Q: The target is a HEAT repeat domain-containing protein from Cyanophyceae.

Target sequence: MCSHRSISQQFKDDPDTRSILKDRATADNQWDVRRAAIEVLAKHFRNQPELFEIYYNCAVNDSFEREQDYETNPRRVALEIIIKQFPQHPQTLALLRDKAGNDPDEQVRNFAQQKLKQWGE

Starting minibinder: MLSREEIERLLEEAARRGSSPAEARAEFLEVLRAARGQLREVFDLGERVLSPEARILLFQEFVEEIEEASQ

A model of the two together, with the target as the first chain:
Amino acid sequence: MCSHRSISQQFKDDPDTRSILKDRATADNQWDVRRAAIEVLAKHFRNQPELFEIYYNCAVNDSFEREQDYETNPRRVALEIIIKQFPQHPQTLALLRDKAGNDPDEQVRNFAQQKLKQWGE
Amino acid sequence: MLSREEIERLLEEAARRGSSPAEARAEFLEVLRAARGQLREVFDLGERVLSPEARILLFQEFVEEIEEASQ
Repeated sequence: MCSHRSISQQFKDDPDTRSILKDRATADNQWDVRRAAIEVLAKHFRNQPELFEIYYNCAVNDSFEREQDYETNPRRVALEIIIKQFPQHPQTLALLRDKAGNDPDEQVRNFAQQKLKQWGE
Repeated sequence: MLSREEIERLLEEAARRGSSPAEARAEFLEVLRAARGQLREVFDLGERVLSPEARILLFQEFVEEIEEASQ
């Protein structure tokens, strides 16, 4: 039987792991899986330029519709990742402004508005 | 290397045997271990054969294993 630490490292180092996470981030029909996938990508594959596209698509296009107040909107999470890891990206400020005015979810709008304030915008 | 049918059976049995979320996750960990090197197939088959709730538990266990490796 492989040790717990041994198998855990095999999963992280598996060449398919990033691909699986990207697929779950974009294609899973459960919003909680999509949210968790982008969080793991951001934490364990930090600042990877090719991942900006995944986060941007989620922030703009994720279909989350709030049913309960406690739910964590994947669009808000994606926006937060973009702000933290890609603050200098040419699209970041425009995205933040768009979400502050236009996202259907109040939690995303409030988050974006607070961040614009922090940035002196 | 496990066949496709064997992976499907293992996933279905893991979901059935787990009488609680914690037990289901422990069972899914055993599937992930048995099918290491076949992770893409595990998740593709899970999409087909698991309920939405079970798929979340499988994914949560996978994520926890990645987190542990990062420590």

A: All structures and binding outcomes discussed here are computed predictions, not measurements.

Q: What does R40Q do in the binder's helix 3?

A: It is expected to leave affinity about the same, so the starting design stays. Arg40 hydrogen-bonds to target Ser19 and forms a salt bridge with Asp23. Glutamine hydrogen-bonds to both and also contacts target Asp16, which may make up for the lost charge pair.

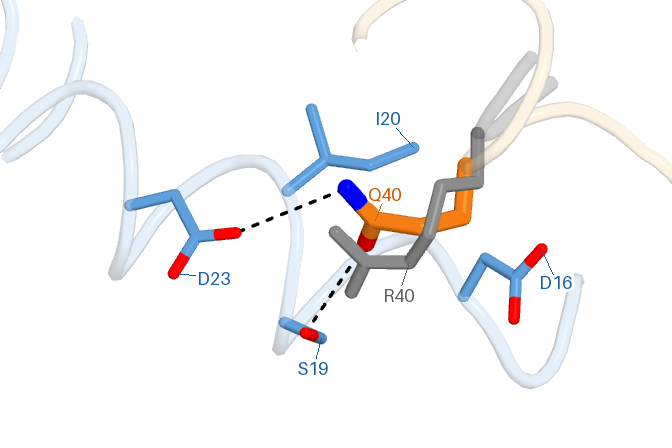
R40Q, with the old side chain gray, the new one orange, and target Asp16, Ser19, Ile20 and Asp23 blue. The close-ups each come from a single predicted structure, whose polar contacts are dashed; the text counts only contacts that most of the models share.

Q: What about E65Y, in helix 4?

A: This variant ranks worse than the start and is dropped. Glu65 hydrogen-bonds to target Ser8 and rests against Phe11. Tyrosine touches both, plus Ile7, but loses the hydrogen bond. The extra contact apparently does not pay for a bulky ring here.

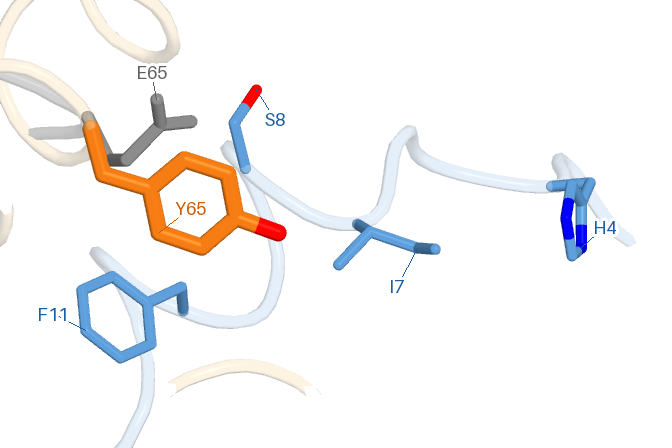
E65Y beside target His4, Ile7, Ser8 and Phe11.

Q: And E67F, on the same helix?

A: It is computed to be unfavorable. Glu67 forms a salt bridge with target Lys43 and a hydrogen bond with His44, whereas phenylalanine only leans on His44. The ring seems to give up polar interactions without finding new partners.

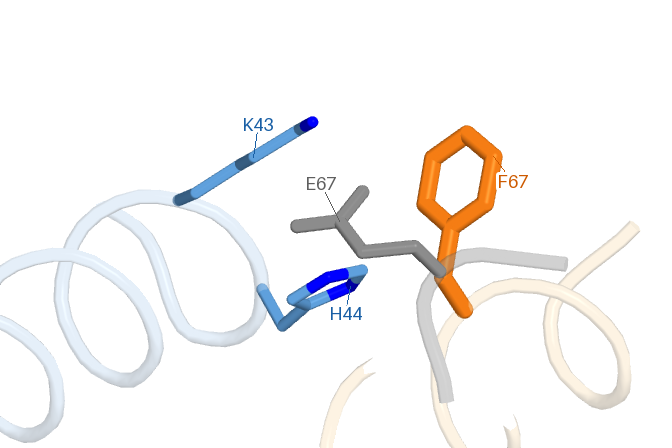
E67F with target Lys43 and His44.

Q: How does E65W/E68N fare?

A: This helix 4 pair is expected to reduce affinity. Trp65 lies against target Ser8 and Phe11 without the Ser8 hydrogen bond, and binder Leu32 loses contact with Phe11. Glu68 only grazes target Ser8, and Asn68 has no lasting partner. The result resembles E65Y, though the two edits' effects cannot be separated.

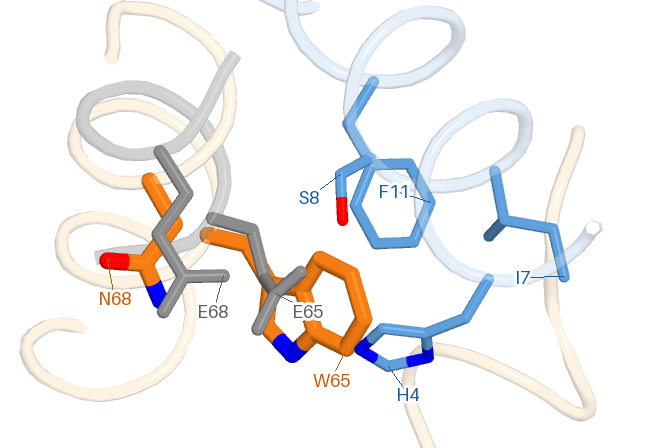
E65W/E68N near target His4, Ile7, Ser8 and Phe11.

Q: What happens with R55N/E68Q, also in helix 4?

A: The ranking hardly moves, and neither edit is kept. Arg55 has a salt bridge to target Asp28 and a hydrogen bond to Asn29. Asn55 instead hydrogen-bonds to Asp28, while Gln68 gains a hydrogen bond to target Ser8. Losses and gains may cancel.

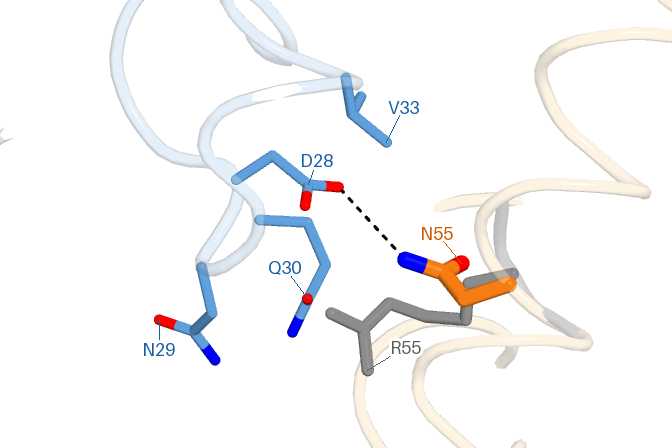
R55N with target Asp28, Asn29, Gln30 and Val33.

Q: And R40T/F59E?

A: It ranks far worse, and no reliable bound arrangement is predicted, so the new contacts are unknown. In the start, Phe59 of helix 4 nestles among target Leu21, Arg24, Val33, Ala36 and Ala37. Burying a charge in that mostly nonpolar patch is a likely cause, although replacing Arg40, the partner of target Ser19 and Asp23, may contribute.

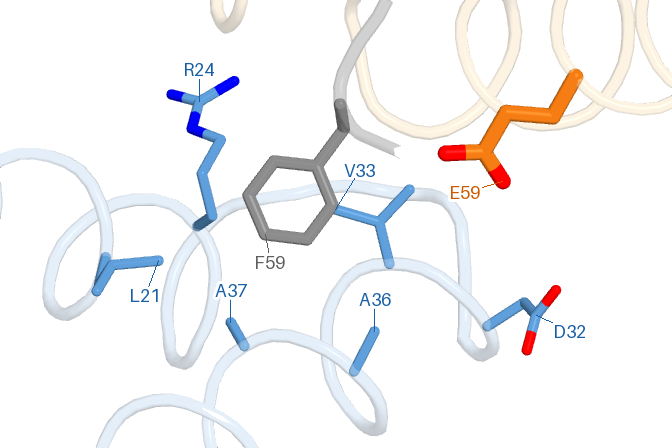
F59E laid onto the earlier design's pose, among target Leu21, Arg24, Val33, Ala36 and Ala37.

Q: What does E67Q do?

A: It is computed to be neutral and is not adopted. Glutamine only brushes target Val40, Lys43 and His44, giving up glutamate's salt bridge and hydrogen bond. Those bonds therefore look dispensable, and their loss alone probably does not explain E67F.

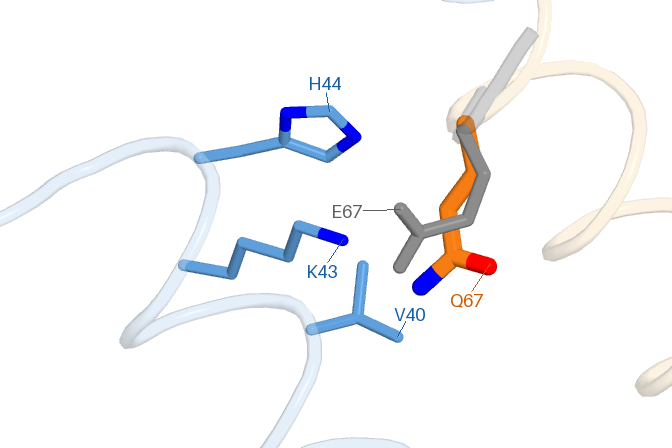
E67Q beside target Val40, Lys43 and His44.

Q: How about G18A, in a binder loop?

A: Predicted affinity is essentially unchanged. Neither glycine nor alanine makes lasting contact with the target, and the start remains the best design so far.

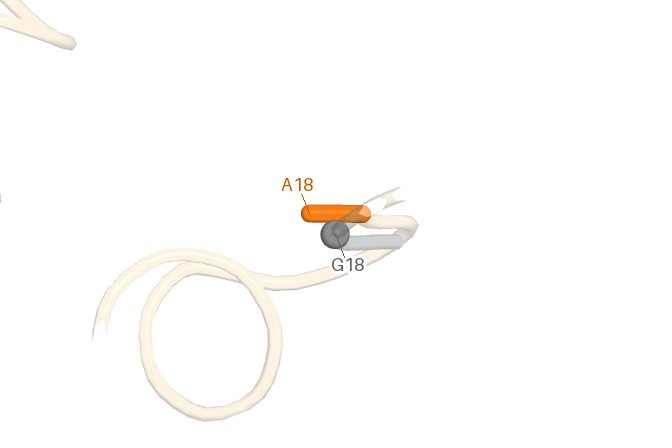
G18A, with no target residue close enough to be drawn.

Q: And E47D, in helix 3?

A: It is expected to enhance affinity greatly, giving a new best design so far. Both acids form a salt bridge with target Arg24. Glu47 also sits near the negative target Asp28, while aspartate, one carbon shorter, sits near Asp23 instead. The shorter chain may hold the salt bridge in better geometry, but with one repulsion traded for another, the contacts do not explain so large a gain.

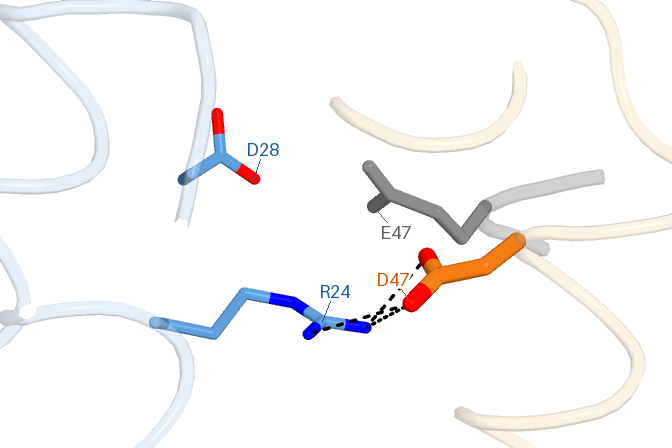
E47D with target Arg24 and Asp28.

Q: Building on that design, what does D47V do?

A: It ranks worse, so Asp47 stays. Valine scarcely reaches target Arg24 and cannot pair with its charge, which suggests that the salt bridge matters and a short side chain is not enough.

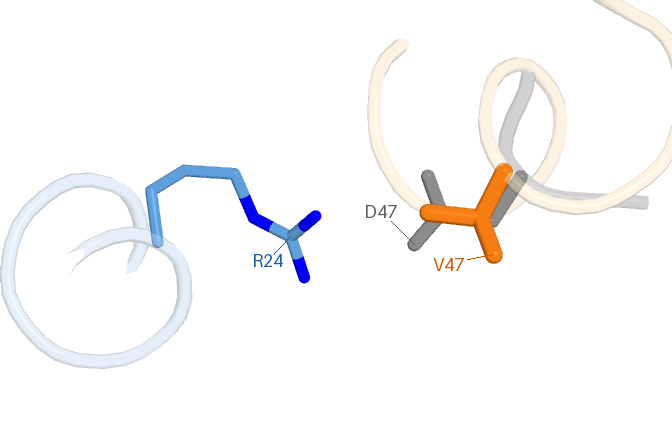
D47V beside target Arg24.

Q: What about R40Q with Asp47 in place?

A: Again the ranking is about level, and Arg40 is retained. Glutamine loses the salt bridge to target Asp23 but preserves the Ser19 hydrogen bond and the backbone hydrogen bond to Asp16. A positive charge seems optional here.

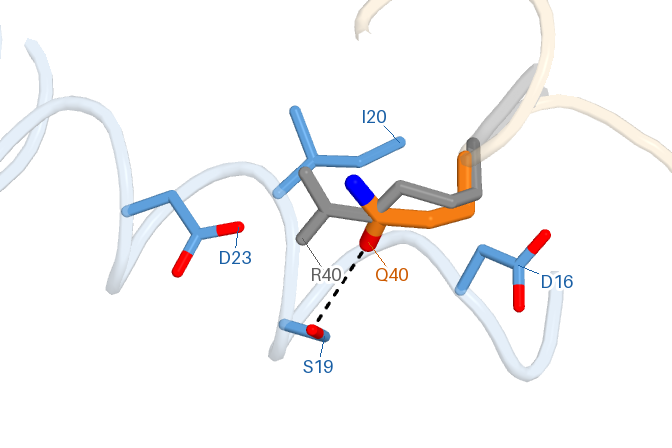
R40Q among target Asp16, Ser19, Ile20 and Asp23.

Q: How does I66T fare in helix 4?

A: It is computed to be strongly unfavorable. Ile66 fits among target Thr17, Leu21, Val40 and His44. The smaller, more polar threonine touches only Lys12 and His44. Losing the hydrophobic contact with Leu21 and Val40 is the probable cost.

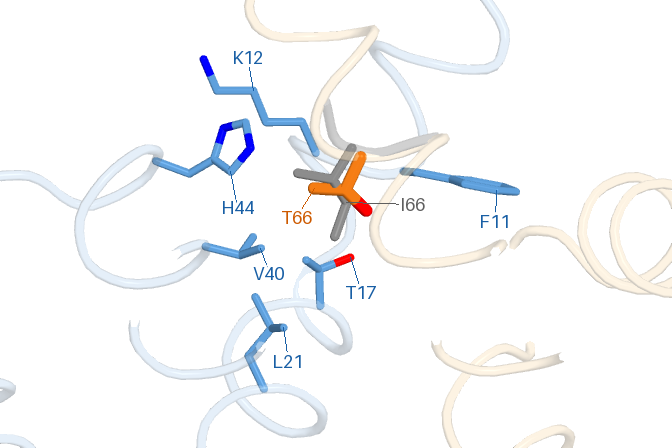
I66T with target Lys12, Thr17, Leu21, Val40 and His44.

Q: And A69R, near the end of that helix?

A: No real change in affinity is expected, and the edit is set aside. Alanine sits against target Ser8, Gln9 and Lys12. Arginine contacts only Ser8 and finds no salt bridge, so its length and charge appear to add nothing.

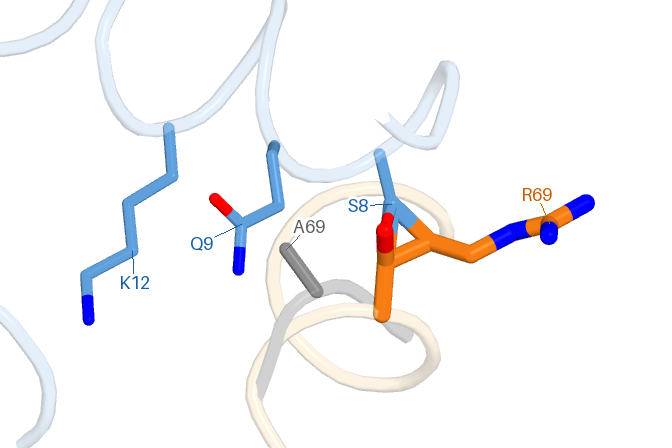
A69R near target Ser8, Gln9 and Lys12.

Q: What comes of V63N/E65D?

A: This helix 4 variant ranks far worse. Asn63 touches target Val40 as valine does, but sets a polar amide against a nonpolar side chain. Asp65 exchanges the Ser8 hydrogen bond for bonds to the target backbone at Gln9, Gln10 and Phe11. Stripping water from these polar groups may cost more than the bonds return, and either edit could be responsible.

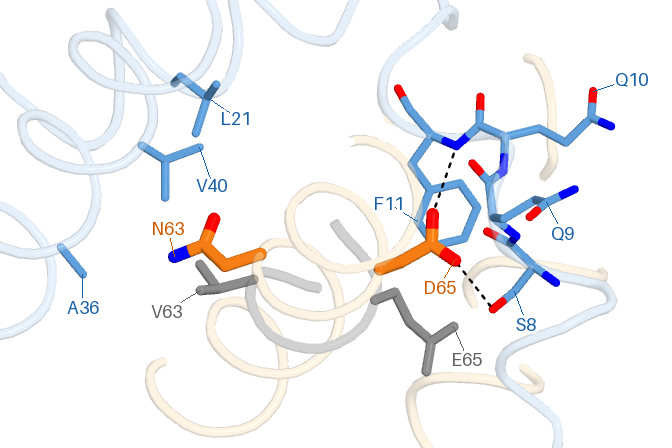
V63N/E65D with target Ser8, Gln9, Gln10, Phe11 and Val40.

Q: What about A69S?

A: It is computed to be favorable and joins Asp47 in the best design so far. Serine only skims target Lys12, whereas alanine rests on Ser8, Gln9 and Lys12, so the local contacts do not explain the gain. Elsewhere, binder Leu39 gains a backbone hydrogen bond to target Asp16 and binder Phe62 meets target Phe11, perhaps reflecting a small shift in seating.

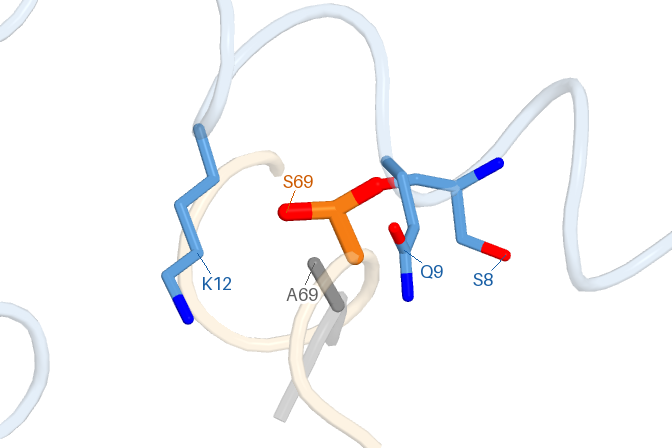
A69S beside target Ser8, Gln9 and Lys12.

Q: How does E65Q/E67L compare with that design?

A: It is expected to reduce affinity. Gln65 stays on target Phe11 and adds a backbone hydrogen bond to Ser8. Leu67 lies against target Val40 and Lys43 but gives up the salt bridge and the His44 contacts. Binder Phe62 also leaves target Leu21, which may hurt, though neither edit can be singled out.

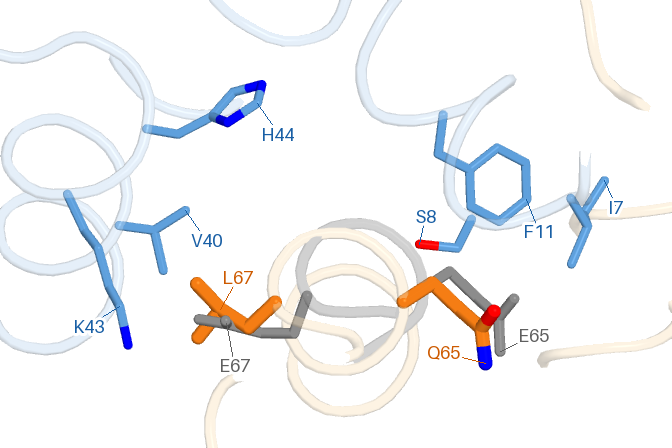
E65Q/E67L with target Ser8, Phe11, Val40, Lys43 and His44.

Q: And L39H/R40N, in helix 3?

A: The pair ranks worse. His39 keeps leucine's contacts with target Phe11 and Asp16 but loses Asp14. Asn40 hydrogen-bonds to target Asp16 and Ser19 and loses Asp23. Since R40Q tolerates losing that salt bridge, the more polar residue at 39 is a plausible but unproven cause.

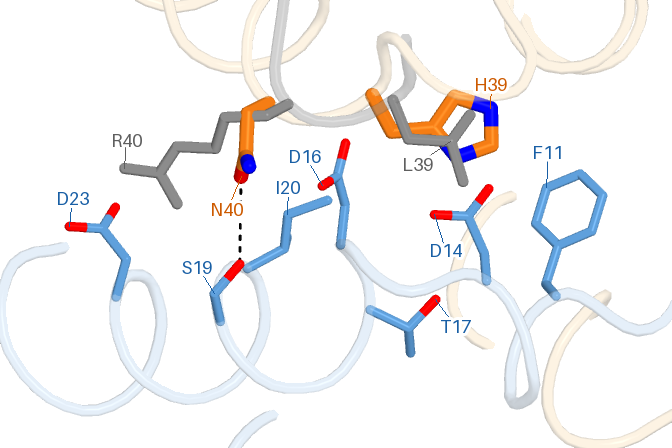
L39H/R40N among target Phe11, Asp14, Asp16, Ser19 and Asp23.

Q: What does L39E do alone?

A: It is expected to reduce affinity sharply. Glutamate still touches target Phe11 but loses Asp14 and Asp16, and binder Leu32 comes away from Phe11. A negative charge probably suits neither the aromatic ring nor the two nearby acids, so Leu39 stays.

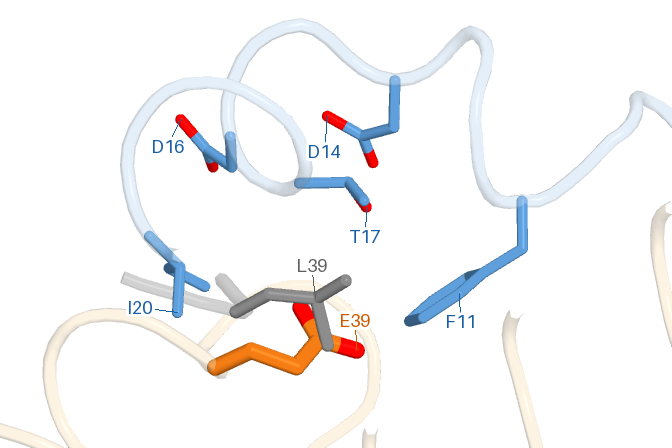
L39E with target Phe11, Asp14, Asp16, Thr17 and Ile20.

Q: How about P52E/E67W, at opposite ends of helix 4?

A: This variant ranks better, and both edits are kept. Pro52 has no stable target contact, while Glu52 hydrogen-bonds to Gln30. Trp67 gives up glutamate's salt bridge and His44 contacts but spreads over target Glu39, Val40 and Lys43, with a backbone hydrogen bond to Lys43. That broader reach may distinguish it from phenylalanine and leucine, but the gain could equally come from Glu52.

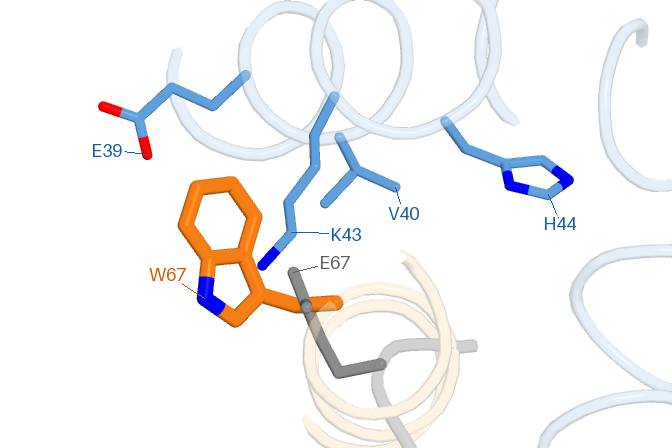
E67W beside target Glu39, Val40, Lys43 and His44.

Q: Which design is best overall?

A: The one carrying E47D/P52E/E67W/A69S, which ranks far better than the start and has a confidently predicted interface.

Final sequence: MLSREEIERLLEEAARRGSSPAEARAEFLEVLRAARGQLREVFDLGDRVLSEEARILLFQEFVEEIWESSQ

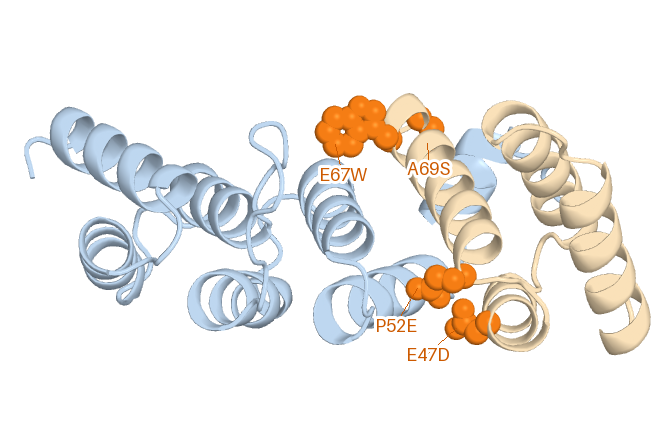
The final complex, with the target pale blue, the binder pale orange and side chains that differ from the start as orange spheres.

Q: What does this target want from a binder?

A: The predictions favor a hydrophobic core supplied by binder helices 3 and 4. Leu39 covers target Phe11, Phe59 fills the patch around target Leu21, Val33 and Ala37, and Val63 and Ile66 meet target Val40. Single edits support nonpolar side chains at 39 and 66, while the evidence for 59 and 63 comes from pairs. Binder Phe43 and Phe62 also lie on target Ile20, but no variant tests them.

Around that core, the predictions favor aspartate at binder position 47, facing target Arg24, and serine at 69. Arginine or glutamine serves at 40, and glutamate at 52 with tryptophan at 67 is favorable as a pair. Glutamate is the safest choice at 65, since every variant replacing it ranks worse.

They disfavor charged or polar side chains in the core, large rings at 65, valine at 47 and phenylalanine at 67. Added hydrogen bonds do not by themselves signal better predicted binding, especially when the same variant makes the core more polar.